# Tuning a nanobody against a Bacteroides immunity protein

The target is immunity protein 27 of a Bacteroides polymorphic toxin system, possibly a single domain of it.

Target sequence: MIYSNETEFAGSWLLENGNVKDDNVSMRIKDLIVNYLSEIAMTDDGWQRLYQDPNDGRYWELSYPHSDWEGGGPPSLKNISQLEAKNKYKI

Starting nanobody, numbered sequentially along the chain: EVQLVESGGGLVQPGGSLRLSCAASGRNVSSYSMAWFRQAPGQEREFVAGITFNGRNTLYADSVRGRFTNSRDNSKNTLYLQMNSLRAEDTAVYYCAASVFPYIERLREEDGIDYWGQGTLVTVSS

The two are predicted to dock like this:
């Protein structure tokens, strides 16, 4: 479930006992893309993915803003406009 | 909910072959990267093999490279592990694993895994 005033989830990595771990926001992103959002499209390399909220129809893009970090960095999930989604993902 | 169900484990002689299967079900499972891990008694669970969501890239632990082949059939949402030239040290419970994220390197560590199967036992003994 995503509230209408939520427009972006920016994940972070935590260091726990010398290991990199997902923070609570990263875990919520995982839960949303697995259990709630509908997958619509992805880029050919799979690093950017488009989802849609089945309740309100908003489009959400999964990306990795710190892709220069070893391991690809934590995820980000951002609401994007219908026009942006259609232009970028050819839907 | 994502479910992973392994099958194909059993008793096999050294030098023999065995093929494991993992049936995946749930939302968006065709988009997940997948892996095999194994755990011998008294040991930590260790990475065996990984494969990208589209099957184009694979990774292997050094101990199994050249002997094991990881593949997937997305029309059936099934991951396979073909194990050849089996050795006693391959004896373990083998687990199917999946990650919702796209890059295969996260599969090397348990921290990168989001879903686990219940495991299937492989015993290599004469």
């Amino acid at each position: 479930m995503i509230y209408s005033n939520e427009t972006e989830f920016a994940g972070s990595w935590l260091l726990e006992n010398g290991n990199v771990k997902d923070d609570n926001v990263s875990m919520r992103i995982k839960d949303l893309i697995v259990n709630y959002l509908s997958e619509i499209a992805m880029t050919d390399d799979g690093w950017q993915r488009l989802y849609q909220d089945p309740n309100d129809g908003r489009y959400w893009e999964l990306s990795y803003p710190h892709s220069d970090w070893e391991g690809g960095g934590p995820p980000s999930l951002k609401n994007i406009s219908q026009l942006e989604a259609k232009n970028k993902y050819k839907i | 909910e994502v479910q992973l169900v392994e099958s194909g484990g059993g008793l096999v002689q050294p030098g023999g072959s065995l093929r494991l299967s993992c049936a995946a079900s749930g939302r968006n499972v065709s988009s997940y990267s997948m892996a095999w891990f194994r755990q011998a008694p008294g040991q930590e669970r260790e990475f065996v093999a990984g494969i990208t969501f589209n099957g184009r890239n694979t990774l292997y632990a050094d101990s199994v490279r050249g002997r094991f082949t990881n593949s997937r059939d997305n029309s059936k949402n099934t991951l396979y592990l073909q194990m050849n030239s089996l050795r006693a040290e391959d004896t373990a419970v083998y687990y199917c694993a999946a990650s919702v994220f796209p890059y295969i390197e996260r599969l090397r560590e348990e921290d990168g895994i989001d879903y686990w199967g219940q495991g299937t036992l492989v015993t290599v003994s004469s």

All structures and outcomes here are model predictions, and none comes from an experiment.

## Candidate 1: S30L, F101W, G112D

In the binder's CDR3, F101 rests against target K30, Y64 and P75. Binder S30 and G112 have no stable partners.

The candidate ranks better and becomes the current lead. W101 keeps the same neighbors, L30 remains free, and D112 sits near the like charge of target D22. The larger indole may fill the site more fully, though the mutations are not tested separately.

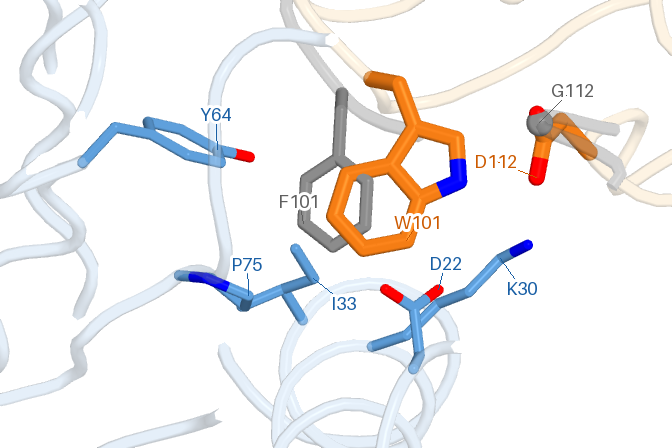
F101W and G112D near target D22, K30, Y64 and P75, with old side chains gray, new ones orange and target residues blue. Each close-up shows one of several predicted models, with close polar atoms joined by dashes; some don't hold up in repeat predictions, and the text doesn't count them.

## Candidate 2: R27F, P102W, R106N

Binder R27 hydrogen-bonds to the target backbone at Y36 and L37. P102 lies against target W47 and Y64, and R106 forms a salt bridge with target D22.

The modelled interface deteriorates sharply, and no reliable pose emerges. Losing both arginines' polar contacts could be responsible, as could replacing a compact proline with tryptophan.

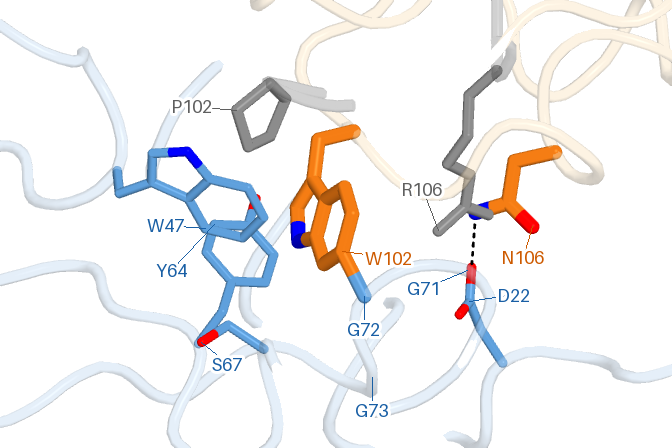
P102W and R106N with target D22, W47 and Y64.

## Candidate 3: R27L, V29M, S31A, F53D

Besides R27, this changes binder V29, which has no lasting contact, and S31, which hydrogen-bonds to target E39 and, through its backbone, to R49. F53, in CDR2, covers target M42, D45 and G46.

The candidate ranks far worse and cannot be placed with confidence. Plausibly, it suffers from lost side-chain hydrogen bonds or from a carboxylate introduced near target D45.

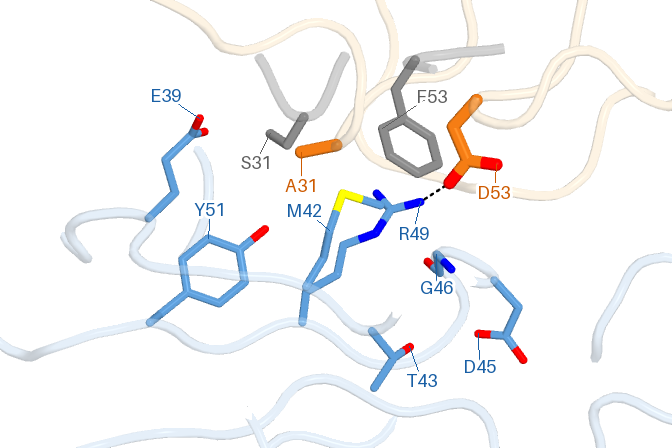
F53D and S31A with target E39, M42, D45 and R49.

## Candidate 4: L30N, S31I, F53E, D112G

Binder S31 and F53 again give up their contacts with target E39 and the M42 patch. L30 has no steady partner, and D112 is near target D22.

A much weaker binder is expected, with an uncertain pose. Another acid at position 53 suggests repulsion by target D45, but the accompanying mutations prevent a firm conclusion.

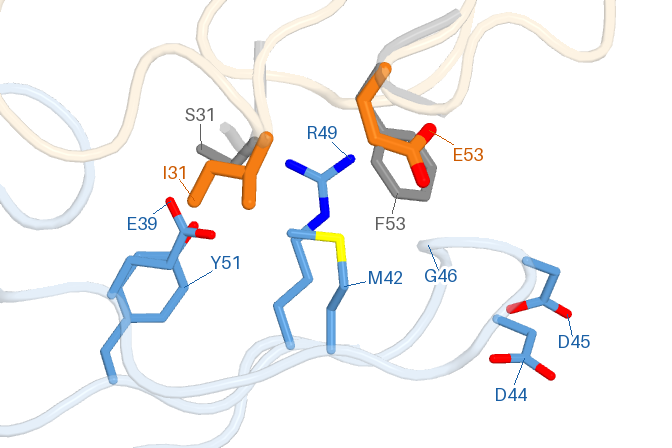
F53E and S31I, laid onto the earlier design's pose, with target E39, M42 and D45.

## Candidate 5: S31N, F53N, D111E

Neutral amides replace binder S31, beside target E39, and F53, beside target M42. Binder D111 only grazes target K30.

These mutations are predicted to impair binding, and the pose is unresolved. No acid is added at position 53, so repulsion there cannot explain this loss.

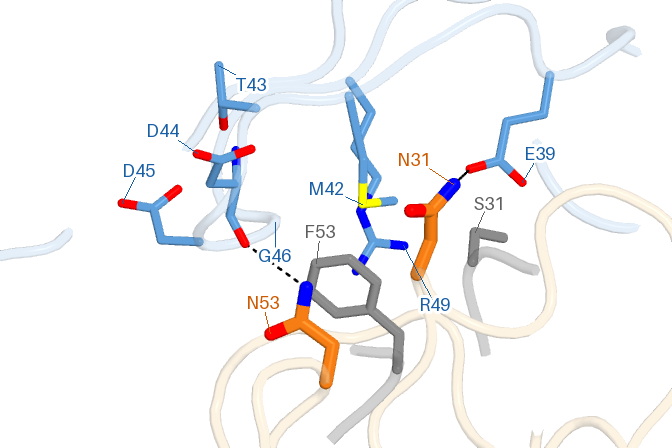
F53N and S31N with target E39, M42, D45 and R49.

## Candidate 6: F53R, Y103H, D112G

Binder Y103 lies against target W47 and the glycine loop at G71 and G72. It changes along with F53, on the M42 patch, and D112, near target D22.

The combination is predicted to be very harmful. Without a trustworthy pose, the cause is unclear, and the current lead stands.

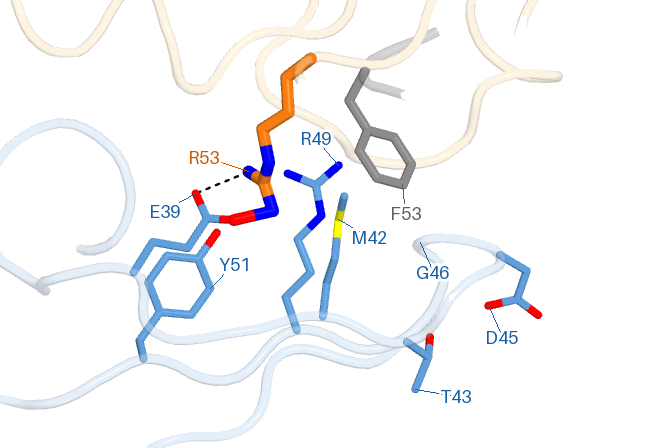
F53R with target M42, D45, G46 and R49.

## Candidate 7: Y103H

Here binder Y103, against target W47, G71 and G72, changes alone.

The modelled interface improves greatly, making this the current lead. H103 contacts target W47, Y64 and G72 and hydrogen-bonds to the backbone of G71 and G73. Binder W101 also reaches target I33, although R27 and N28 lose hydrogen bonds.

Glycine loops leave their backbone accessible, and the smaller, polar imidazole probably suits that surface while retaining ring contacts. Candidate 6 shows how other mutations can mask such a gain.

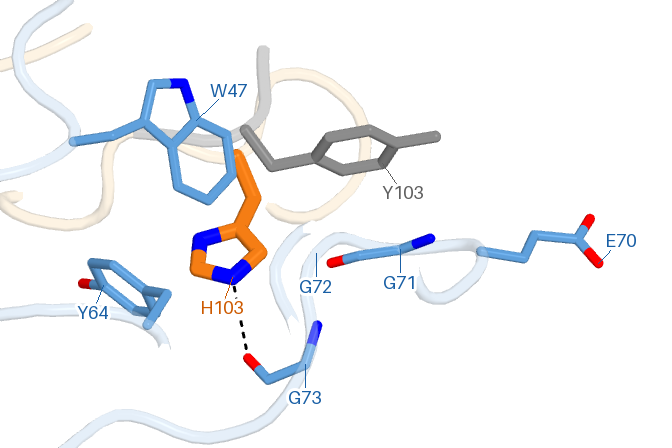
Y103H with target W47, Y64 and G71 to G73.

## Candidate 8: Y32F, F53H, D114Y

Binder Y32 brushes target V34, F53 covers the M42 patch, and D114 forms a salt bridge with target K30.

The candidate ranks much worse. F32 has no stable contact, H53 bonds to the target backbone at D44, and Y114 lies on target K30 and V34. The salt bridge disappears, as do backbone hydrogen bonds from binder V100 and D112. The new contacts apparently cannot make up for these losses.

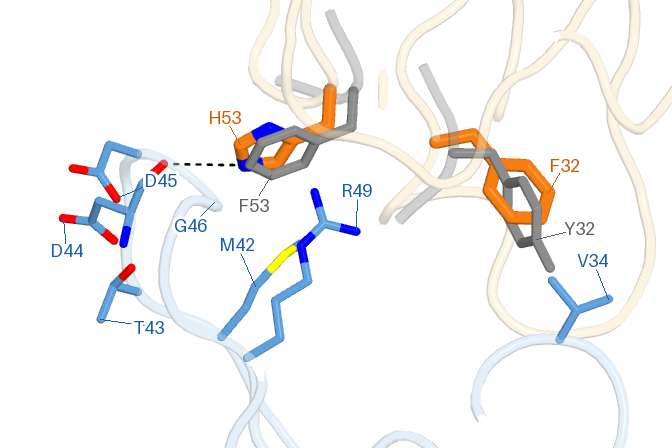
F53H and Y32F with target V34, M42, D44 and D45.

## Candidate 9: F53E, R56K, W101R, R106Y

Binder W101 nestles among target K30, I33, Y64 and P75. R106 pairs with target D22, F53 covers M42, and R56 has no regular partner.

Predicted binding falls steeply, and the model finds no convincing pose. Placing arginine in a largely nonpolar site beside a lysine is one likely cost, and removing the salt bridge is another.

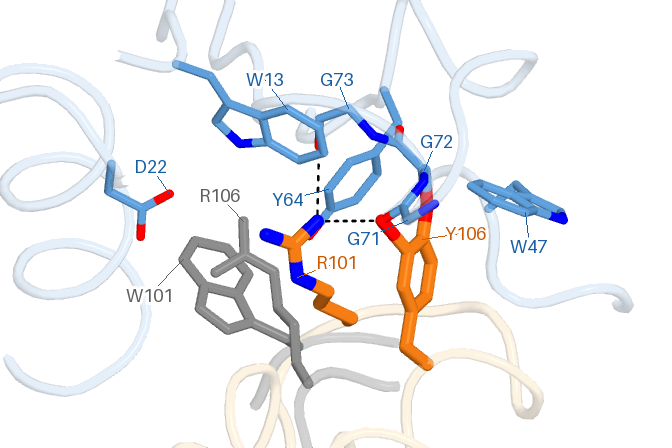
W101R and R106Y with target D22, W47 and Y64.

## Candidate 10: W101D

Only binder W101 changes, in its site among target K30, I33, Y64 and P75.

The mutation is predicted to be strongly harmful. D101 retains just a glancing contact with target Y64. Despite the nearby lysine, this site appears to need a broad nonpolar surface more than a negative charge.

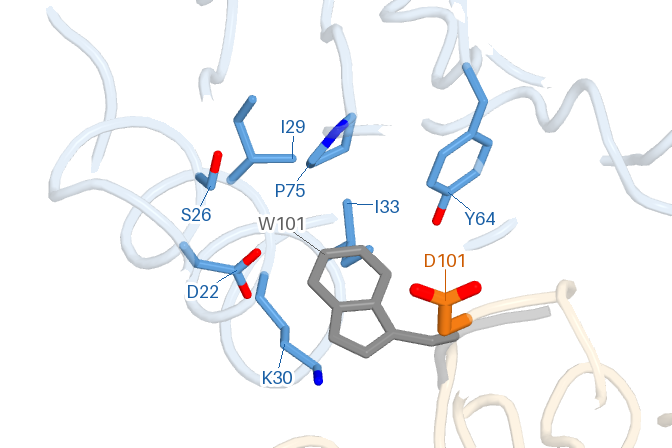
W101D with target K30, I33, Y64 and P75.

## Candidate 11: S31I

Binder S31 hydrogen-bonds to target E39 and, through its backbone, to R49.

The candidate ranks worse. I31 preserves the backbone bond and leans on E39, but it has no hydroxyl to offer the carboxylate. In this setting, a polar partner for E39 seems preferable.

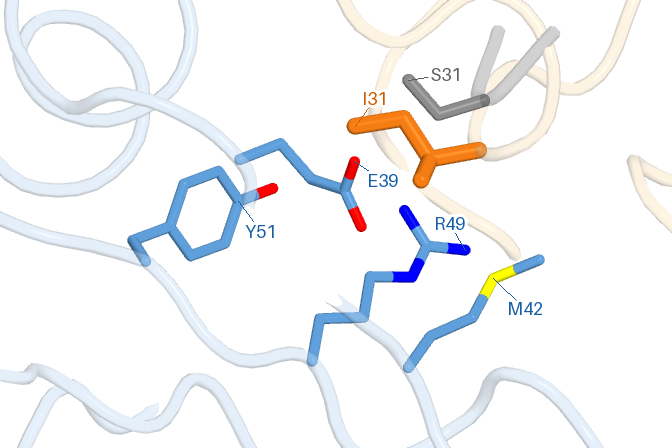
S31I with target E39, M42 and R49.

## Candidate 12: N28D, W101F, I113M

Binder N28 lies against target E39, W101 fills its nonpolar site, and I113 skims target K30.

The modelled interface deteriorates markedly. D28 brings a like charge to E39, and M113 has no steady contact. F101 keeps target K30 and P75 but loses I33 and Y64. Repulsion and the smaller ring may both contribute.

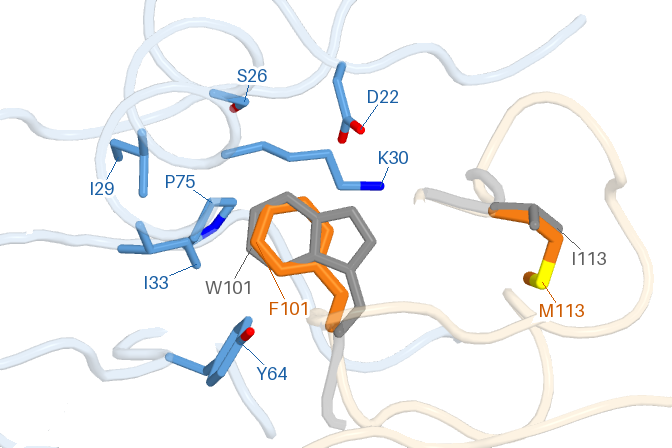
W101F and I113M with target K30, I33, Y64 and P75.

## Candidate 13: T52N, H103R, E105Y

Binder H103 sits against target W47 and Y64 and bonds to the glycine loop. T52 and E105 make no persistent contacts.

This is expected to be a far weaker binder, and its pose is unreliable. Arginine may be too long for the histidine's niche, although the other mutations could share the blame.

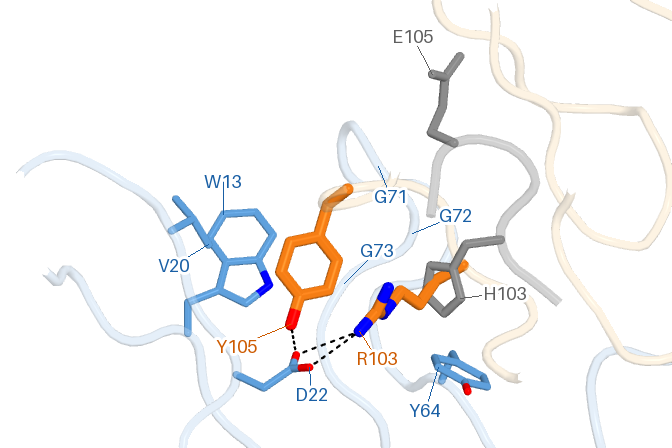
H103R and E105Y with target W13, Y64 and G71 to G73.

## Candidate 14: V29R, S31I, T52S, F53Y

Binder V29 and T52 lack stable partners. S31 bonds to target E39 and R49, while F53 covers target M42, D45 and G46.

The set is predicted to improve binding and becomes the current lead. R29 forms a salt bridge with target E39 and bonds to its backbone. Y53 stays on M42 and D45, while I31 and S52 have no steady contacts. Binder L30 and Y32 gain contacts as V100 and W101 lose some.

R29 may take over as the polar partner of E39, which would explain why S31I is tolerated here despite ranking worse alone.

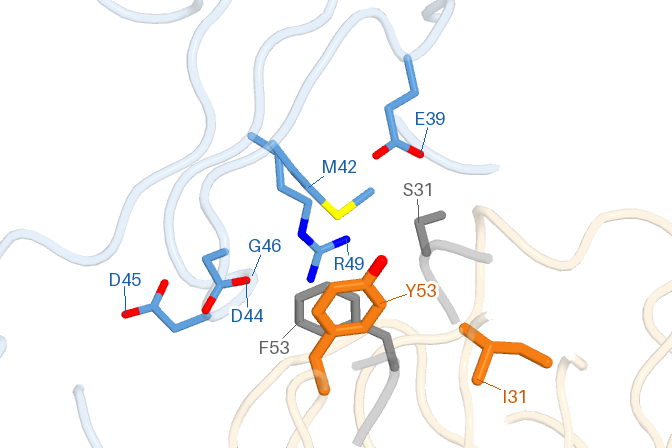
F53Y and S31I with target E39, M42, D45 and R49.

## Candidate 15: L30P, Y32S, D114S

Binder L30 now touches target V34. Y32 hydrogen-bonds to target E39 and lies on M42, G46 and R49, while D114 pairs with target K30.

The candidate ranks worse. P30 still touches V34 and S32 bonds to R49, but S114 hardly reaches K30. Binder R29 also loses its salt bridge with E39. The lost charge pairs may matter, or proline may restrict the shape of CDR1.

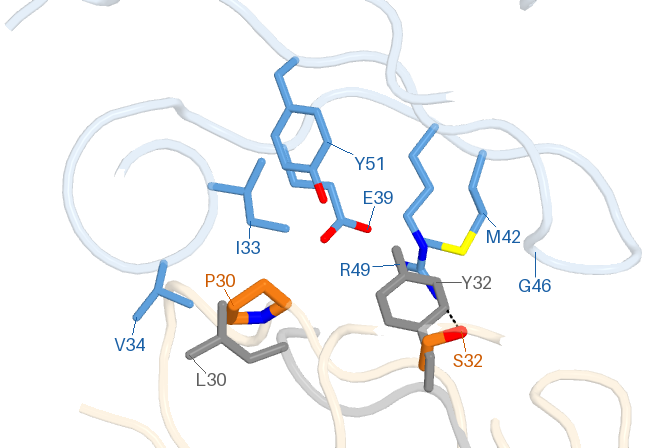
Y32S and L30P with target V34, E39, M42 and R49.

## Candidate 16: L30I, Y32I, Y53A, D114T

The same binder positions, facing target V34, E39 and K30, change together with Y53, which lies on target M42 and D45.

The combination is predicted to be harmless, ranking about level with the current lead, which is retained. I30 meets target E39, I32 contacts M42 and R49, A53 touches D45, and T114 grazes K30. Binder R27 replaces R29 in the salt bridge with E39 and gains bonds to the target backbone, perhaps offsetting the losses. Neither a ring at 53 nor an acid at 114 appears indispensable here.

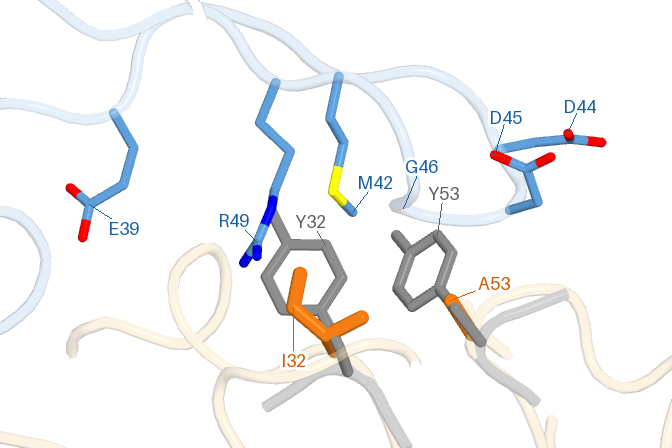
Y32I and Y53A with target E39, M42, D45 and R49.

## Candidate 17: Y32G, S99A, E109N

Binder Y32 contacts target E39, M42, G46 and R49. S99 has no stable partner, and E109 brushes target N19.

The modelled interface improves, and these mutations are kept. G32 scarcely meets target R49, while A99 and N109 have no steady contacts. Binder R29 now reaches target M42, and the backbones of R29 and I31 bond to R49. Removing the tyrosine may let CDR1 settle closer, though its effect is not isolated.

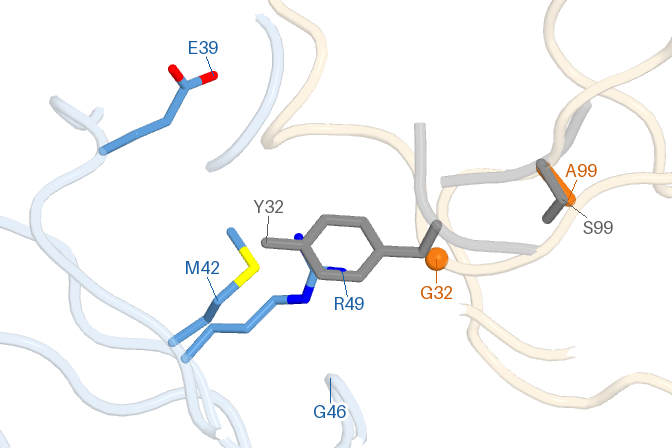
Y32G and S99A with target E39, M42, G46 and R49.

## What the predictions favor

Candidate 17 is the best design overall. It ranks far better than the start and has a confidently predicted interface.

Final sequence: EVQLVESGGGLVQPGGSLRLSCAASGRNRLIGSMAWFRQAPGQEREFVAGISYNGRNTLYADSVRGRFTNSRDNSKNTLYLQMNSLRAEDTAVYYCAAAVWPHIERLRNEDDIDYWGQGTLVTVSS

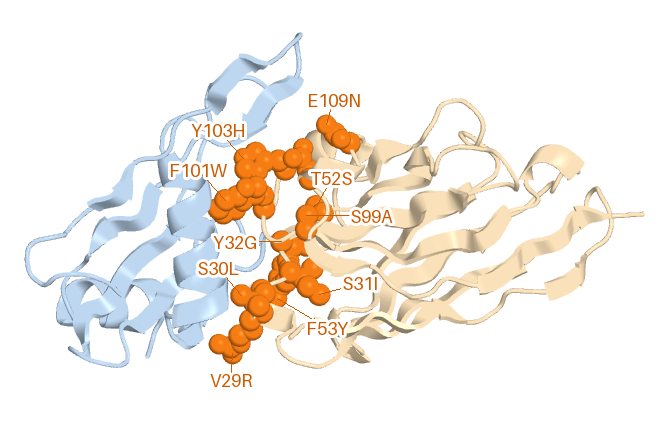
The final complex, with the target pale blue, the binder pale orange and side chains that differ from the start as orange spheres.

The clearest preferences lie in CDR3. The predictions favor tryptophan at binder position 101, where it ends up against target I29, K30, L62 and P75 and hydrogen-bonds to D22. At 103 they favor histidine, which touches target W13, W47 and Y64 while bonding to the glycine loop. Binder V100 and P102 add compact nonpolar contacts, and R106 and D114 supply opposite charges for target D22 and K30.

In CDR1, the predictions favor a polar partner for target E39 and backbone hydrogen bonds to R49. In the final design, R27 supplies the salt bridge, R29 and I31 supply the backbone bonds, and L30 covers target V34. Position 53 accommodates phenylalanine or tyrosine against target M42 and D45, with alanine tolerated in one combination.

The changes to avoid are a small or charged residue at 101 and the removal of E39's polar partner without a replacement. Acids at 28 or 53, near the target's own carboxylates, also look unfavorable, although that evidence comes only from combined mutations.